Mutations at the interface between a nanobody and the ribosomal protein eS4

The surface of eS4 considered here posed a mixed chemical problem. Greasy side chains, an exposed tyrosine and a proline offered places for nonpolar packing, but they were interspersed with several glutamates and a few lysines. A binder therefore had to bury nonpolar surface without setting like charges against one another. The target was the small ribosomal subunit protein eS4 from a Woesearchaeota archaeon, possibly a single domain of it, and the binder was a nanobody. All structures and outcomes below are computed, not measured: they are plausible predictions that no experiment has verified.

Target sequence: MSKKHLKNINAPRTWPIERKKKVWITRPNSGNHSLKDSMPLSVIFIDILGYAKTSREIKKILALGEIKVNGKVRKDRKFPVGIFDVIELPEENYRLLYNNRGKFYLDKIDKKDTLVLYQVYNKTILGKNKVQLNFSTGENLITDNKEIKTGDSVIIKDKKIKEVLKFEKGAPIYLTGGKHVGMVGKVDIFDSNKVIFADGKEKYQTMKKFGFVIGKDKPMINIKTR

Starting nanobody sequence: QVQLVESGGGLVQPGGSLRLSCAASGFTVEDYFMYWVRQAPGKGPEWLSHMIPLSSVTKYTDSVKGRFTISRDNAKNTLYLQMNSLKPDDTAVYYCVAKSFSGGDDYYWGQGTQVTVSS

The predicted pose of the binder on its target:
């Protein structure tokens, strides 16, 4: 019982909500994204976008089957939306990003800019020529491309990998955590745990797992500068 | 098959009020984005207000906020725009516009009703 409820004041600090306006807020479903790294659709629709006033209204809207997260229809108001996820509504599209204070914000994007990037979280060897890639979104894909490594990003169309964005020197990355969250930079030096990235002349160090590859030599998605 | 018919326009003095109606057929107004759009002579369309499907939320542009009220009557399948404190700058053809929630790029427009605000 107590684990199914979330007091508004205890909601992750990344959520851009008013803490004292109400006592309770929707707890996202467990699973693909951790509580800290996501917001449920109900919070997005009620508290951020202002599409509805009540959970009952959100349930009706979602039941129409026209709201997509990363290209897939989602009807669960508790569905967790994480960083870089694309939300498609009939009139407008959004990408979940961090602002310069480390809080989530919904960046309004054009329909042609709804490219979905998947970061490889780990992989499982299935056989002689097959691997399963597990993504940070909790989704997976079986492929015969064994050269794809943990930390790479991929573009998927029609359940097939269309492009691989390697985590390598010169690759543009977006920081999804740590002190430098929300920054864009280029990979300089890295090992299995750490990365040094450059933003112009300045170099920074962070954990490699926070570096989300967003292109090959330049970003393939538009990230607004501060 | 989708049809929108506006009514209730006319000539009114500054400071007056009008209520526009949009009778809809071929679809249920509650399930669609429903808009009021106006176009003054020589100007582009101005999207004034809309209702979100299945939601009590209404949206307004700054130029009409506080003066205009959008509503719908689901039993009559009709959209309304209550316009108060009318100004000469509100003179325009007013259109009812509908967009399905199912996606696609199709907006369905009514024929429009003229509102003229003058002394």
């Amino acid at each position: 019982m107590s684990k199914k409820h979330l007091k508004n004041i205890n909601a992750p600090r990344t959520w851009p909500i008013e803490r004292k306006k109400k006592v309770w807020i929707t707890r996202p479903n467990s699973g693909n994204h951790s509580l800290k790294d996501s917001m449920p659709l109900s919070v997005i629709f009620i508290d951020i976008l202002g599409y509805a006033k009540t959970s009952r209204e959100i349930k009706k809207i979602l039941a129409l089957g026209e709201i997509k997260v990363n290209g897939k229809v989602r009807k669960d108001r508790k569905f967790p939306v994480g960083i870089f996820d694309v939300i498609e509504l009939p009139e407008e599209n959004y990408r979940l990003l961090y602002n310069n204070r480390g809080k989530f914000y919904l960046d309004k994007i054009d329909k042609k800019d709804t490219l979905v990037l998947y970061q490889v979280y780990n992989k499982t060897i299935l056989g002689k020529n097959k691997v399963q890639l597990n993504f940070s979104t909790g989704e997976n894909l079986i492929t015969d491309n064994k050269e794809i490594k943990t930390g790479d990003s991929v573009i998927i169309k029609d359940k097939k990998i269309k492009e691989v964005l390697k985590f390598e020197k010169g690759a543009p990355i977006y920081l999804t955590g740590g002190k430098h969250v929300g920054m864009v930079g280029k990979v300089d030096i890295f090992d299995s745990n750490k990365v040094i990235f450059a933003d112009g002349k300045e170099k920074y160090q962070t954990m490699k797992k926070f570096g989300f590859v967003i292109g090959k030599d330049k970003p393939m998605i538009n990230i607004k500068t501060r | 098959q989708v049809q929108l018919v506006e009514s209730g326009g006319g000539l009114v003095q500054p400071g007056g009020s009008l209520r526009l109606s949009c009778a809809a057929s071929g679809f249920t107004v509650e399930d669609y984005f429903m808009y009021w759009v106006r176009q003054a002579p020589g100007k582009g369309p101005e999207w004034l207000s809309h209702m979100i499907p299945l939601s009590s939320v209404t949206k307004y542009t700054d130029s009409v906020k506080g003066r205009f009220t959008i509503s719908r009557d689901n039993a009559k399948n009709t959209l309304y725009l209550q316009m108060n404190s009318l100004k000469p700058d509100d003179t325009a053809v007013y259109y009812c516009v509908a967009k399905s929630f199912s996606g696609g790029d199709d907006y369905y427009w009514g024929q429009g009703t003229q509102v003229t605000v003058s002394s």

In the modelled starting complex, F33 and Y35 of the binder's first loop met target Y51 and E91, F33 by packing on both and Y35 by a hydrogen bond to E91. In the second loop, I52 and V57 packed around target Y51, L54 lay against K60, I61 and L64, and S55 and S56 hydrogen-bonded to E57. In the third loop, F101 packed on I61, L64, E66 and P90. This design was the first running best.

The first mutant carried I to Q at position 52 and F to L at position 101. Its binding to the target was predicted to be weaker than that of the running best. I52 had packed on target Y51, and F101 on I61, L64, E66 and P90; for the mutant, the model settled on no reliable placement, so the new contacts could not be read. A polar glutamine probably suits the tyrosine less well than isoleucine, although the two mutations were not separated. The starting design was retained.

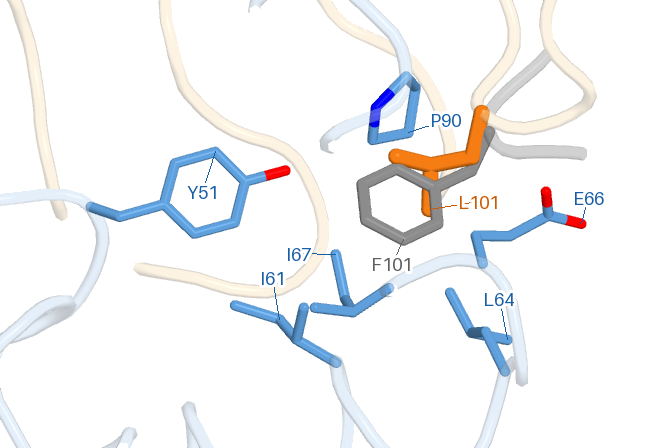
Close-up of F to L at position 101, with the old side chain in gray, the new one in orange, and target residues Y51, I61, L64, E66, I67 and P90 in blue. Dashes in these pictures mark polar contacts in a single prediction; the text follows the consensus of the predictions, so the two can differ.

The next mutant combined D to E at position 31 with L to I at position 54. Together, when placed in the running best, they seemed highly favorable to predicted binding. D31 had made no lasting contact, whereas E31 lightly touched target L64. Residue 54 kept its packing on K60 and I61, and exchanged L64 for E57. S55 lost its hydrogen bond to E57 but packed on A52. The longer acidic side chain may have helped by reaching the target, but the shares of the two mutations remained unknown. This mutant became the running best.

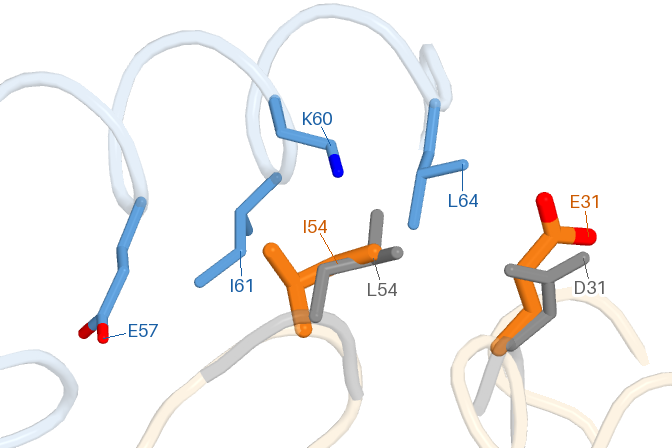
Close-up of L to I at position 54 and D to E at position 31, with target residues E57, K60, I61 and L64.

I to P at position 52 was then joined with V to I at position 57. From what the model said, the pair likely diminished binding, and by a large margin. I52 had packed on target Y51, and V57 on Y51, A52 and K53. The mutant gave no dependable pose, so the contacts did not explain the result. Both replacements were nonpolar, so a loss of greasy character was an unlikely cause. The running best stood.

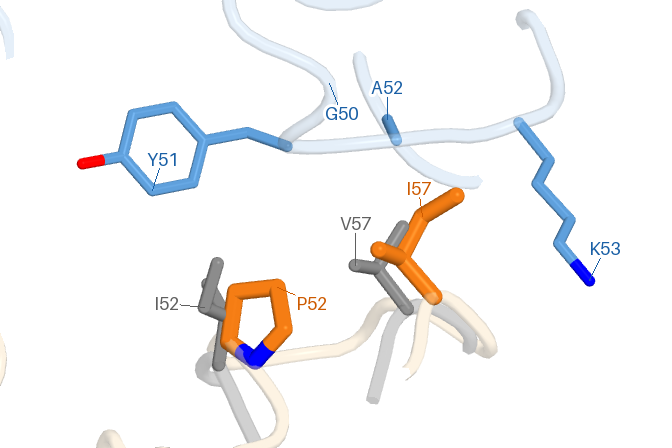
Close-up of V to I at position 57 and I to P at position 52, with target residues G50, Y51, A52 and K53.

The following mutant kept I52 and paired F to W at position 33 with V to I at position 57. It appeared to impair binding to the target strongly, according to the prediction. F33 had packed on target P90 and E91, and V57 on Y51, A52 and K53. Once more the model found no trustworthy arrangement. Both new side chains were larger than the old, and the site as then shaped may not have accommodated them together. The running best was unchanged.

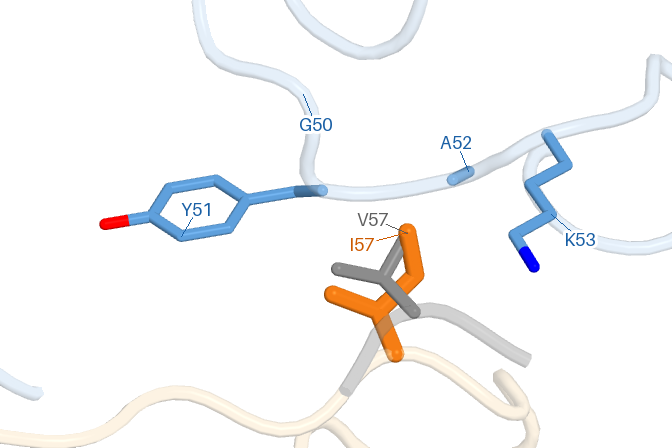
Close-up of V to I at position 57, with target residues G50, Y51, A52 and K53.

In the third loop, K to P at position 99 was combined with Y to P at position 107. Given these mutations, the mutant was expected to surpass the running best in binding the target. K99 had only grazed target P90, while P99 packed on both P90 and E91. Residue 107 had no lasting contact before or after. Y35 and W47 now packed on E91, and F33 exchanged E91 for L89, while S56 lost its backbone hydrogen bond to E57. The compact, nonpolar proline plausibly matched P90 better than lysine did, but no mutant isolated it from the change at position 107. Both mutations were carried forward.

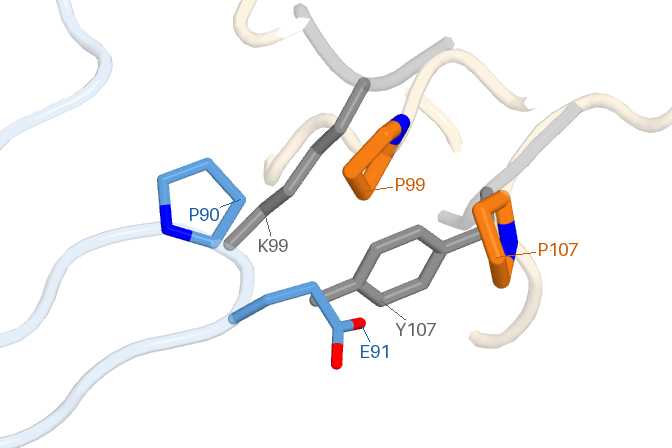
Close-up of K to P at position 99 and Y to P at position 107, the old binder laid onto the new pose, with target residues P90 and E91.

S to E at position 100 and S to G at position 102 came next. Applied to the running best, they strongly disfavored binding in the prediction. S100 had hydrogen-bonded to target E66, and S102 had lightly touched it; neither replacement kept a steady contact. F101 lost its backbone hydrogen bond to E66 and its packing there, and P99 lost E91. Y32 gained packing on E66 and F33 on I67. Repulsion between the new glutamate and E66 is a likely reason. The running best was kept.

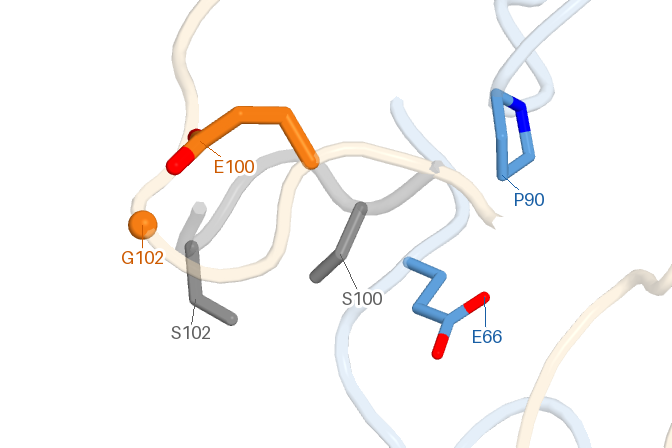
Close-up of S to E at position 100 and S to G at position 102, with target residues E66 and P90.

Another mutant carried P to L at position 53 and P to G at position 99. Its binding to the target was predicted to be far weaker than that of the running best. P53 had packed on target L64, and P99 on P90 and E91. No firm pose emerged for the mutant. Glycine has no side chain with which to replace the packing of P99, which may have contributed, but the leucine could equally have been at fault. The running best remained in place.

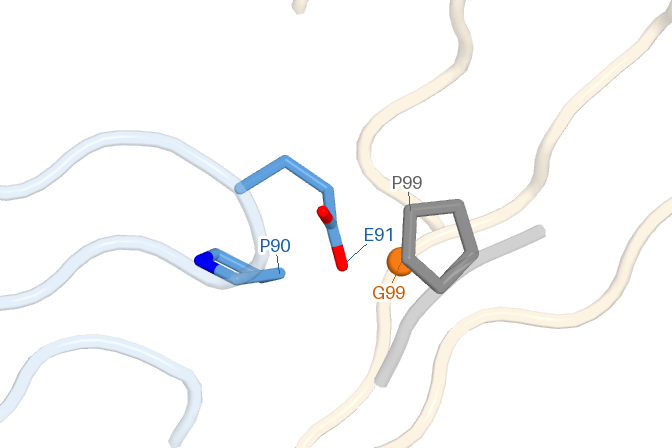
Close-up of P to G at position 99, with target residues P90 and E91.

Three mutations were then made at once: F to W at position 33, I to P at position 52 and V to I at position 57. Placed together in the running best, they seemed favorable to predicted binding. W33 kept the packing of F33 on target L89 and P90 and added Y51. P52 packed on Y51, as I52 had. I57 touched G50, Y51, A52 and K53, where V57 had touched Y51 alone. H50 gained packing and a hydrogen bond to Y51, and S55 exchanged its bond to the backbone of Y51 for one to E57. The larger side chains at 33 and 57 probably covered more of the surface around Y51. Since two pairs drawn from these three had fared badly in the earlier background, the benefit belonged to the set. The triple mutant became the running best.

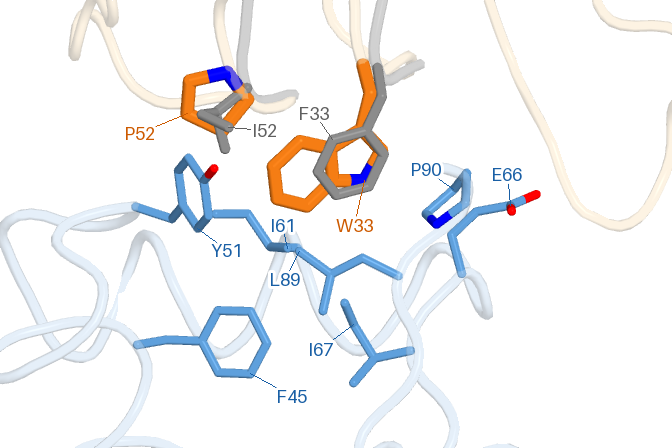
Close-up of F to W at position 33 and I to P at position 52, with target residues F45, Y51, I61, E66, I67, L89 and P90.

W to F at position 33 was next tried with P to S at position 53. From the model, this pair likely diminished binding, and severely. W33 had packed on target Y51, L89 and P90, and P53 on L64. The mutant yielded no clear pose. Phenylalanine offers less aromatic surface than tryptophan, and serine is more polar than proline beside a leucine; either could have contributed. The running best was not replaced.

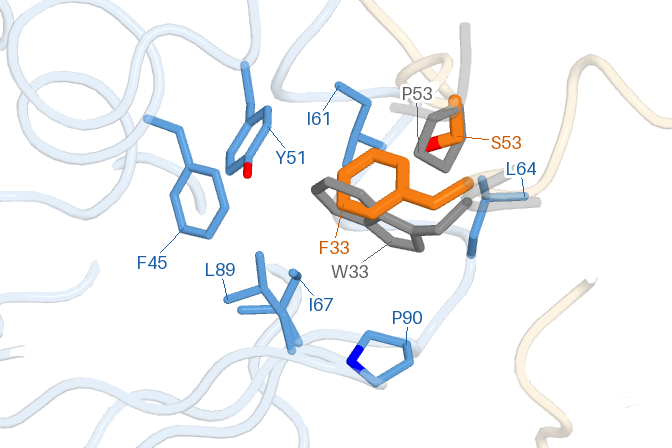
Close-up of W to F at position 33 and P to S at position 53, the mutant laid onto the earlier design's pose, with target residues F45, Y51, I61, L64, I67, L89 and P90.

The mutant after that combined P to I at position 53 with S to Q at position 56. It appeared to impair binding to the target greatly, as far as the model could tell. P53 had packed on target L64, and S56 had hydrogen-bonded to K53 of the target. What replaced these contacts was unclear, because the pose was unreliable. Both new side chains were bulkier than the old, which may have been poorly tolerated. The running best was retained.

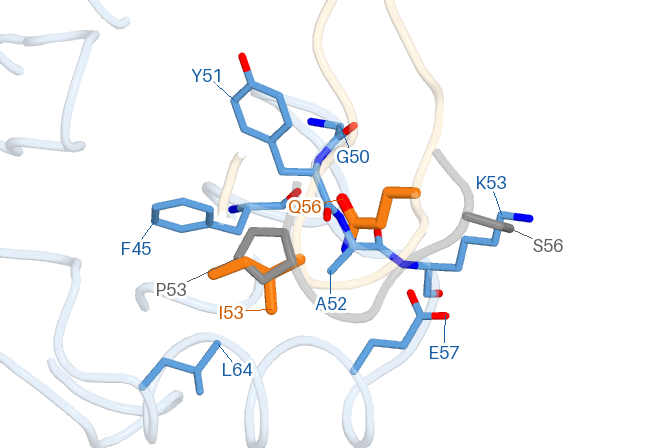
Close-up of P to I at position 53 and S to Q at position 56, the mutant laid onto the earlier design's pose, with target residues F45, G50, Y51, A52, K53, E57 and L64.

E to Y at position 31, P to I at position 52 and I to V at position 57 were introduced together. Given them, the mutant was expected to fall far short of the running best in binding the target. Y31 only brushed target L64, on which E31 had packed. I52 still packed on Y51, but V57 kept Y51 alone and lost G50, A52 and K53. H50 lost both its contacts with Y51, and K59 its hydrogen bond to the backbone of G50, while S55 gained one to the backbone of Y51. The thinner contact around Y51 probably mattered, though no single mutation could be blamed. The running best stood unchanged.

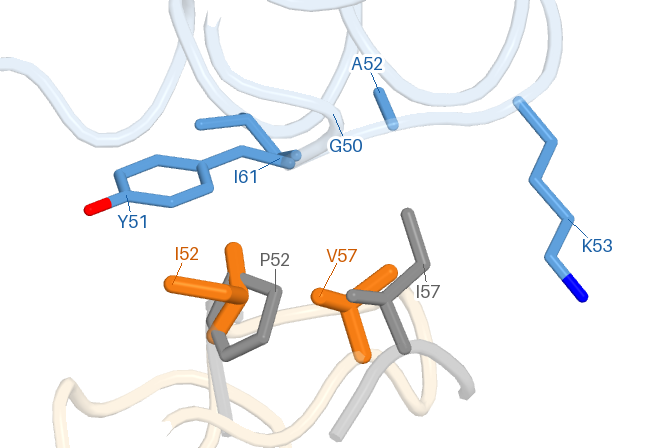
Close-up of I to V at position 57 and P to I at position 52, with target residues G50, Y51, A52, K53 and I61.

S to I at position 56 was paired with S to D at position 100. Applied to the running best, the pair disfavored binding in the prediction. S56 had hydrogen-bonded to target K53, and S100 to E66; neither new side chain held a steady contact. F101 again lost its backbone hydrogen bond to E66 and its packing there, and P99 lost E91. New packing of Y32 on E66, W33 on F45 and D105 on K111 did not compensate. As with glutamate at position 100, an acid facing E66 is a likely liability. The running best was kept.

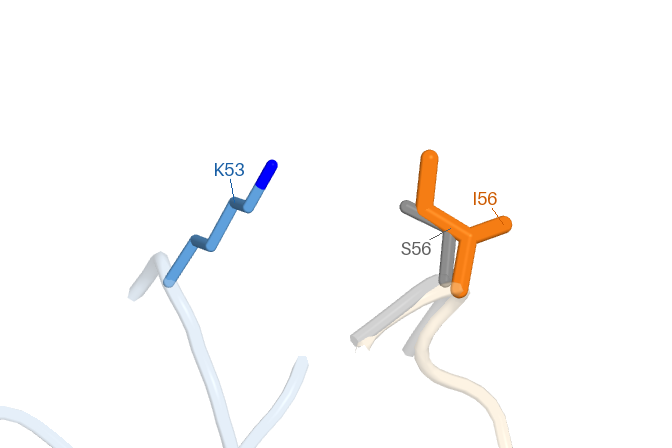
Close-up of S to I at position 56, with target residue K53.

A further mutant carried E to R at position 31, W to Y at position 33 and I to L at position 54. Its binding to the target was predicted to be much weaker than that of the running best. E31 had packed on target L64, W33 on Y51, L89 and P90, and I54 on E57, K60, I61 and L64. No credible pose was obtained. Tyrosine, like phenylalanine, is smaller than tryptophan, which may have cost packing, but three simultaneous changes left the cause open. The running best did not change.

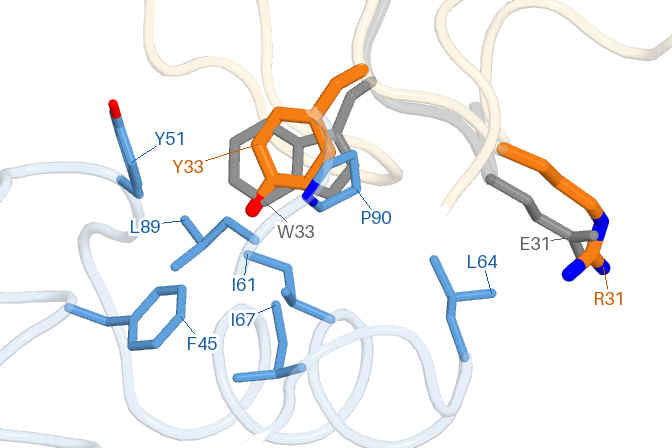
Close-up of W to Y at position 33 and E to R at position 31, with target residues F45, Y51, I61, L64, I67, L89 and P90.

Both neighboring prolines were altered in the next mutant, P to S at position 52 and P to F at position 53. Together, when placed in the running best, they seemed highly unfavorable to predicted binding. P52 had packed on target Y51 and P53 on L64, but the mutant's own contacts could not be established. Serine offers less nonpolar surface to Y51, and phenylalanine is much bulkier than proline; either may have contributed. The running best was preserved.

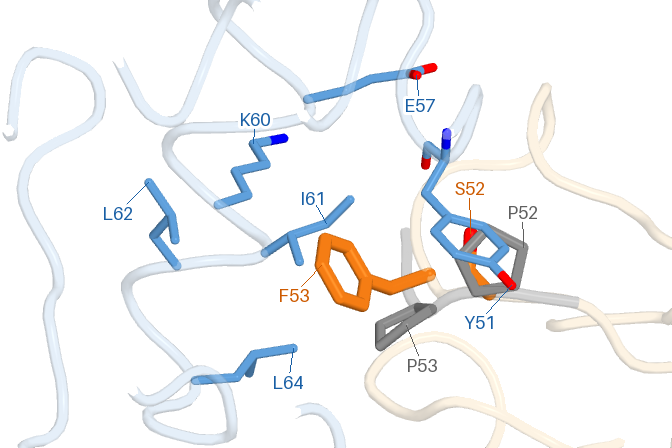
Close-up of P to F at position 53 and P to S at position 52, the mutant laid onto the earlier design's pose, with target residues Y51, E57, K60, I61, L62 and L64.

The last mutant joined E to N at position 31 with I to V at position 57. From what the model said, the pair likely had next to no effect on binding. N31 packed on target L64 just as E31 had, and V57 kept Y51 and K53 while losing G50 and A52. The shorter valine probably preserved enough of the nonpolar contact. With no gain predicted, the running best was left as it was.

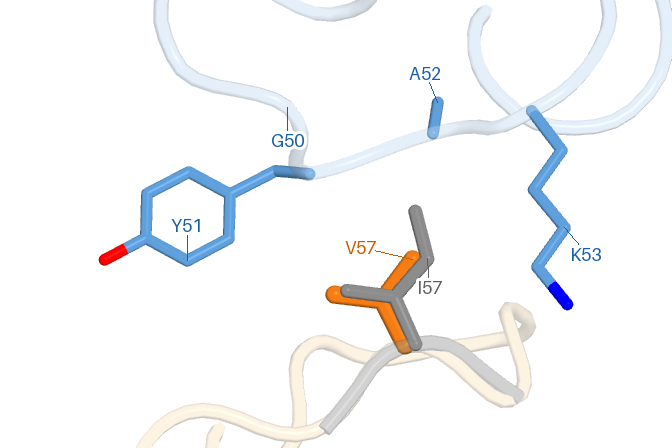
Close-up of I to V at position 57, with target residues G50, Y51, A52 and K53.

The overall best was thus the triple mutant with W33, P52 and I57, which also carried E31, I54, P99 and P107 from earlier steps. It was predicted to bind far better than the starting design.

Final nanobody sequence: QVQLVESGGGLVQPGGSLRLSCAASGFTVEEYWMYWVRQAPGKGPEWLSHMPPISSITKYTDSVKGRFTISRDNAKNTLYLQMNSLKPDDTAVYYCVAPSFSGGDDPYWGQGTQVTVSS

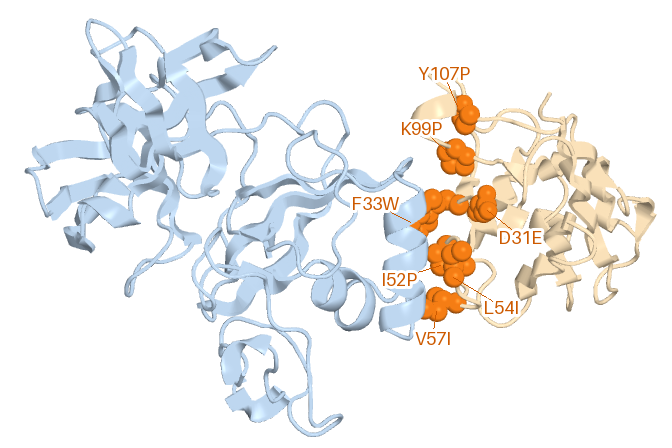
The whole final complex, with the target in pale blue, the binder in pale orange, and the side chains that differ from the start as orange spheres.

Taken together, the predictions favored a binder that surrounds target Y51 with nonpolar and aromatic side chains. Position 33 called for a large aromatic residue, and tryptophan worked in company with P52 and I57; mutants returning to phenylalanine or changing to tyrosine fared far worse, though never as single changes. Position 52 favored proline in that same setting, while polar glutamine and serine appeared only in losing mutants. Position 57 needed a branched nonpolar side chain, with valine and isoleucine nearly interchangeable in the final background. Position 53, against L64, was best left as a small proline, since leucine, isoleucine, phenylalanine and serine all appeared in much weaker mutants, each with a partner mutation. Isoleucine at position 54 suited the patch formed by E57, K60, I61 and L64. Position 31 was more permissive, as asparagine could stand in for glutamate.

Near the target's glutamates, the predictions favored a small, uncharged, polar residue at position 100, where serine bonded to E66, and argued against acids there. Proline at position 99 suited P90 and E91, and F101 was best kept as an aromatic anchor, although its one replacement was not tested alone. Serine at position 56 was worth keeping for its bond to K53, with the same reservation. Finally, mutations at this site should be judged in combination, because side chains that failed in pairs succeeded as a set of three.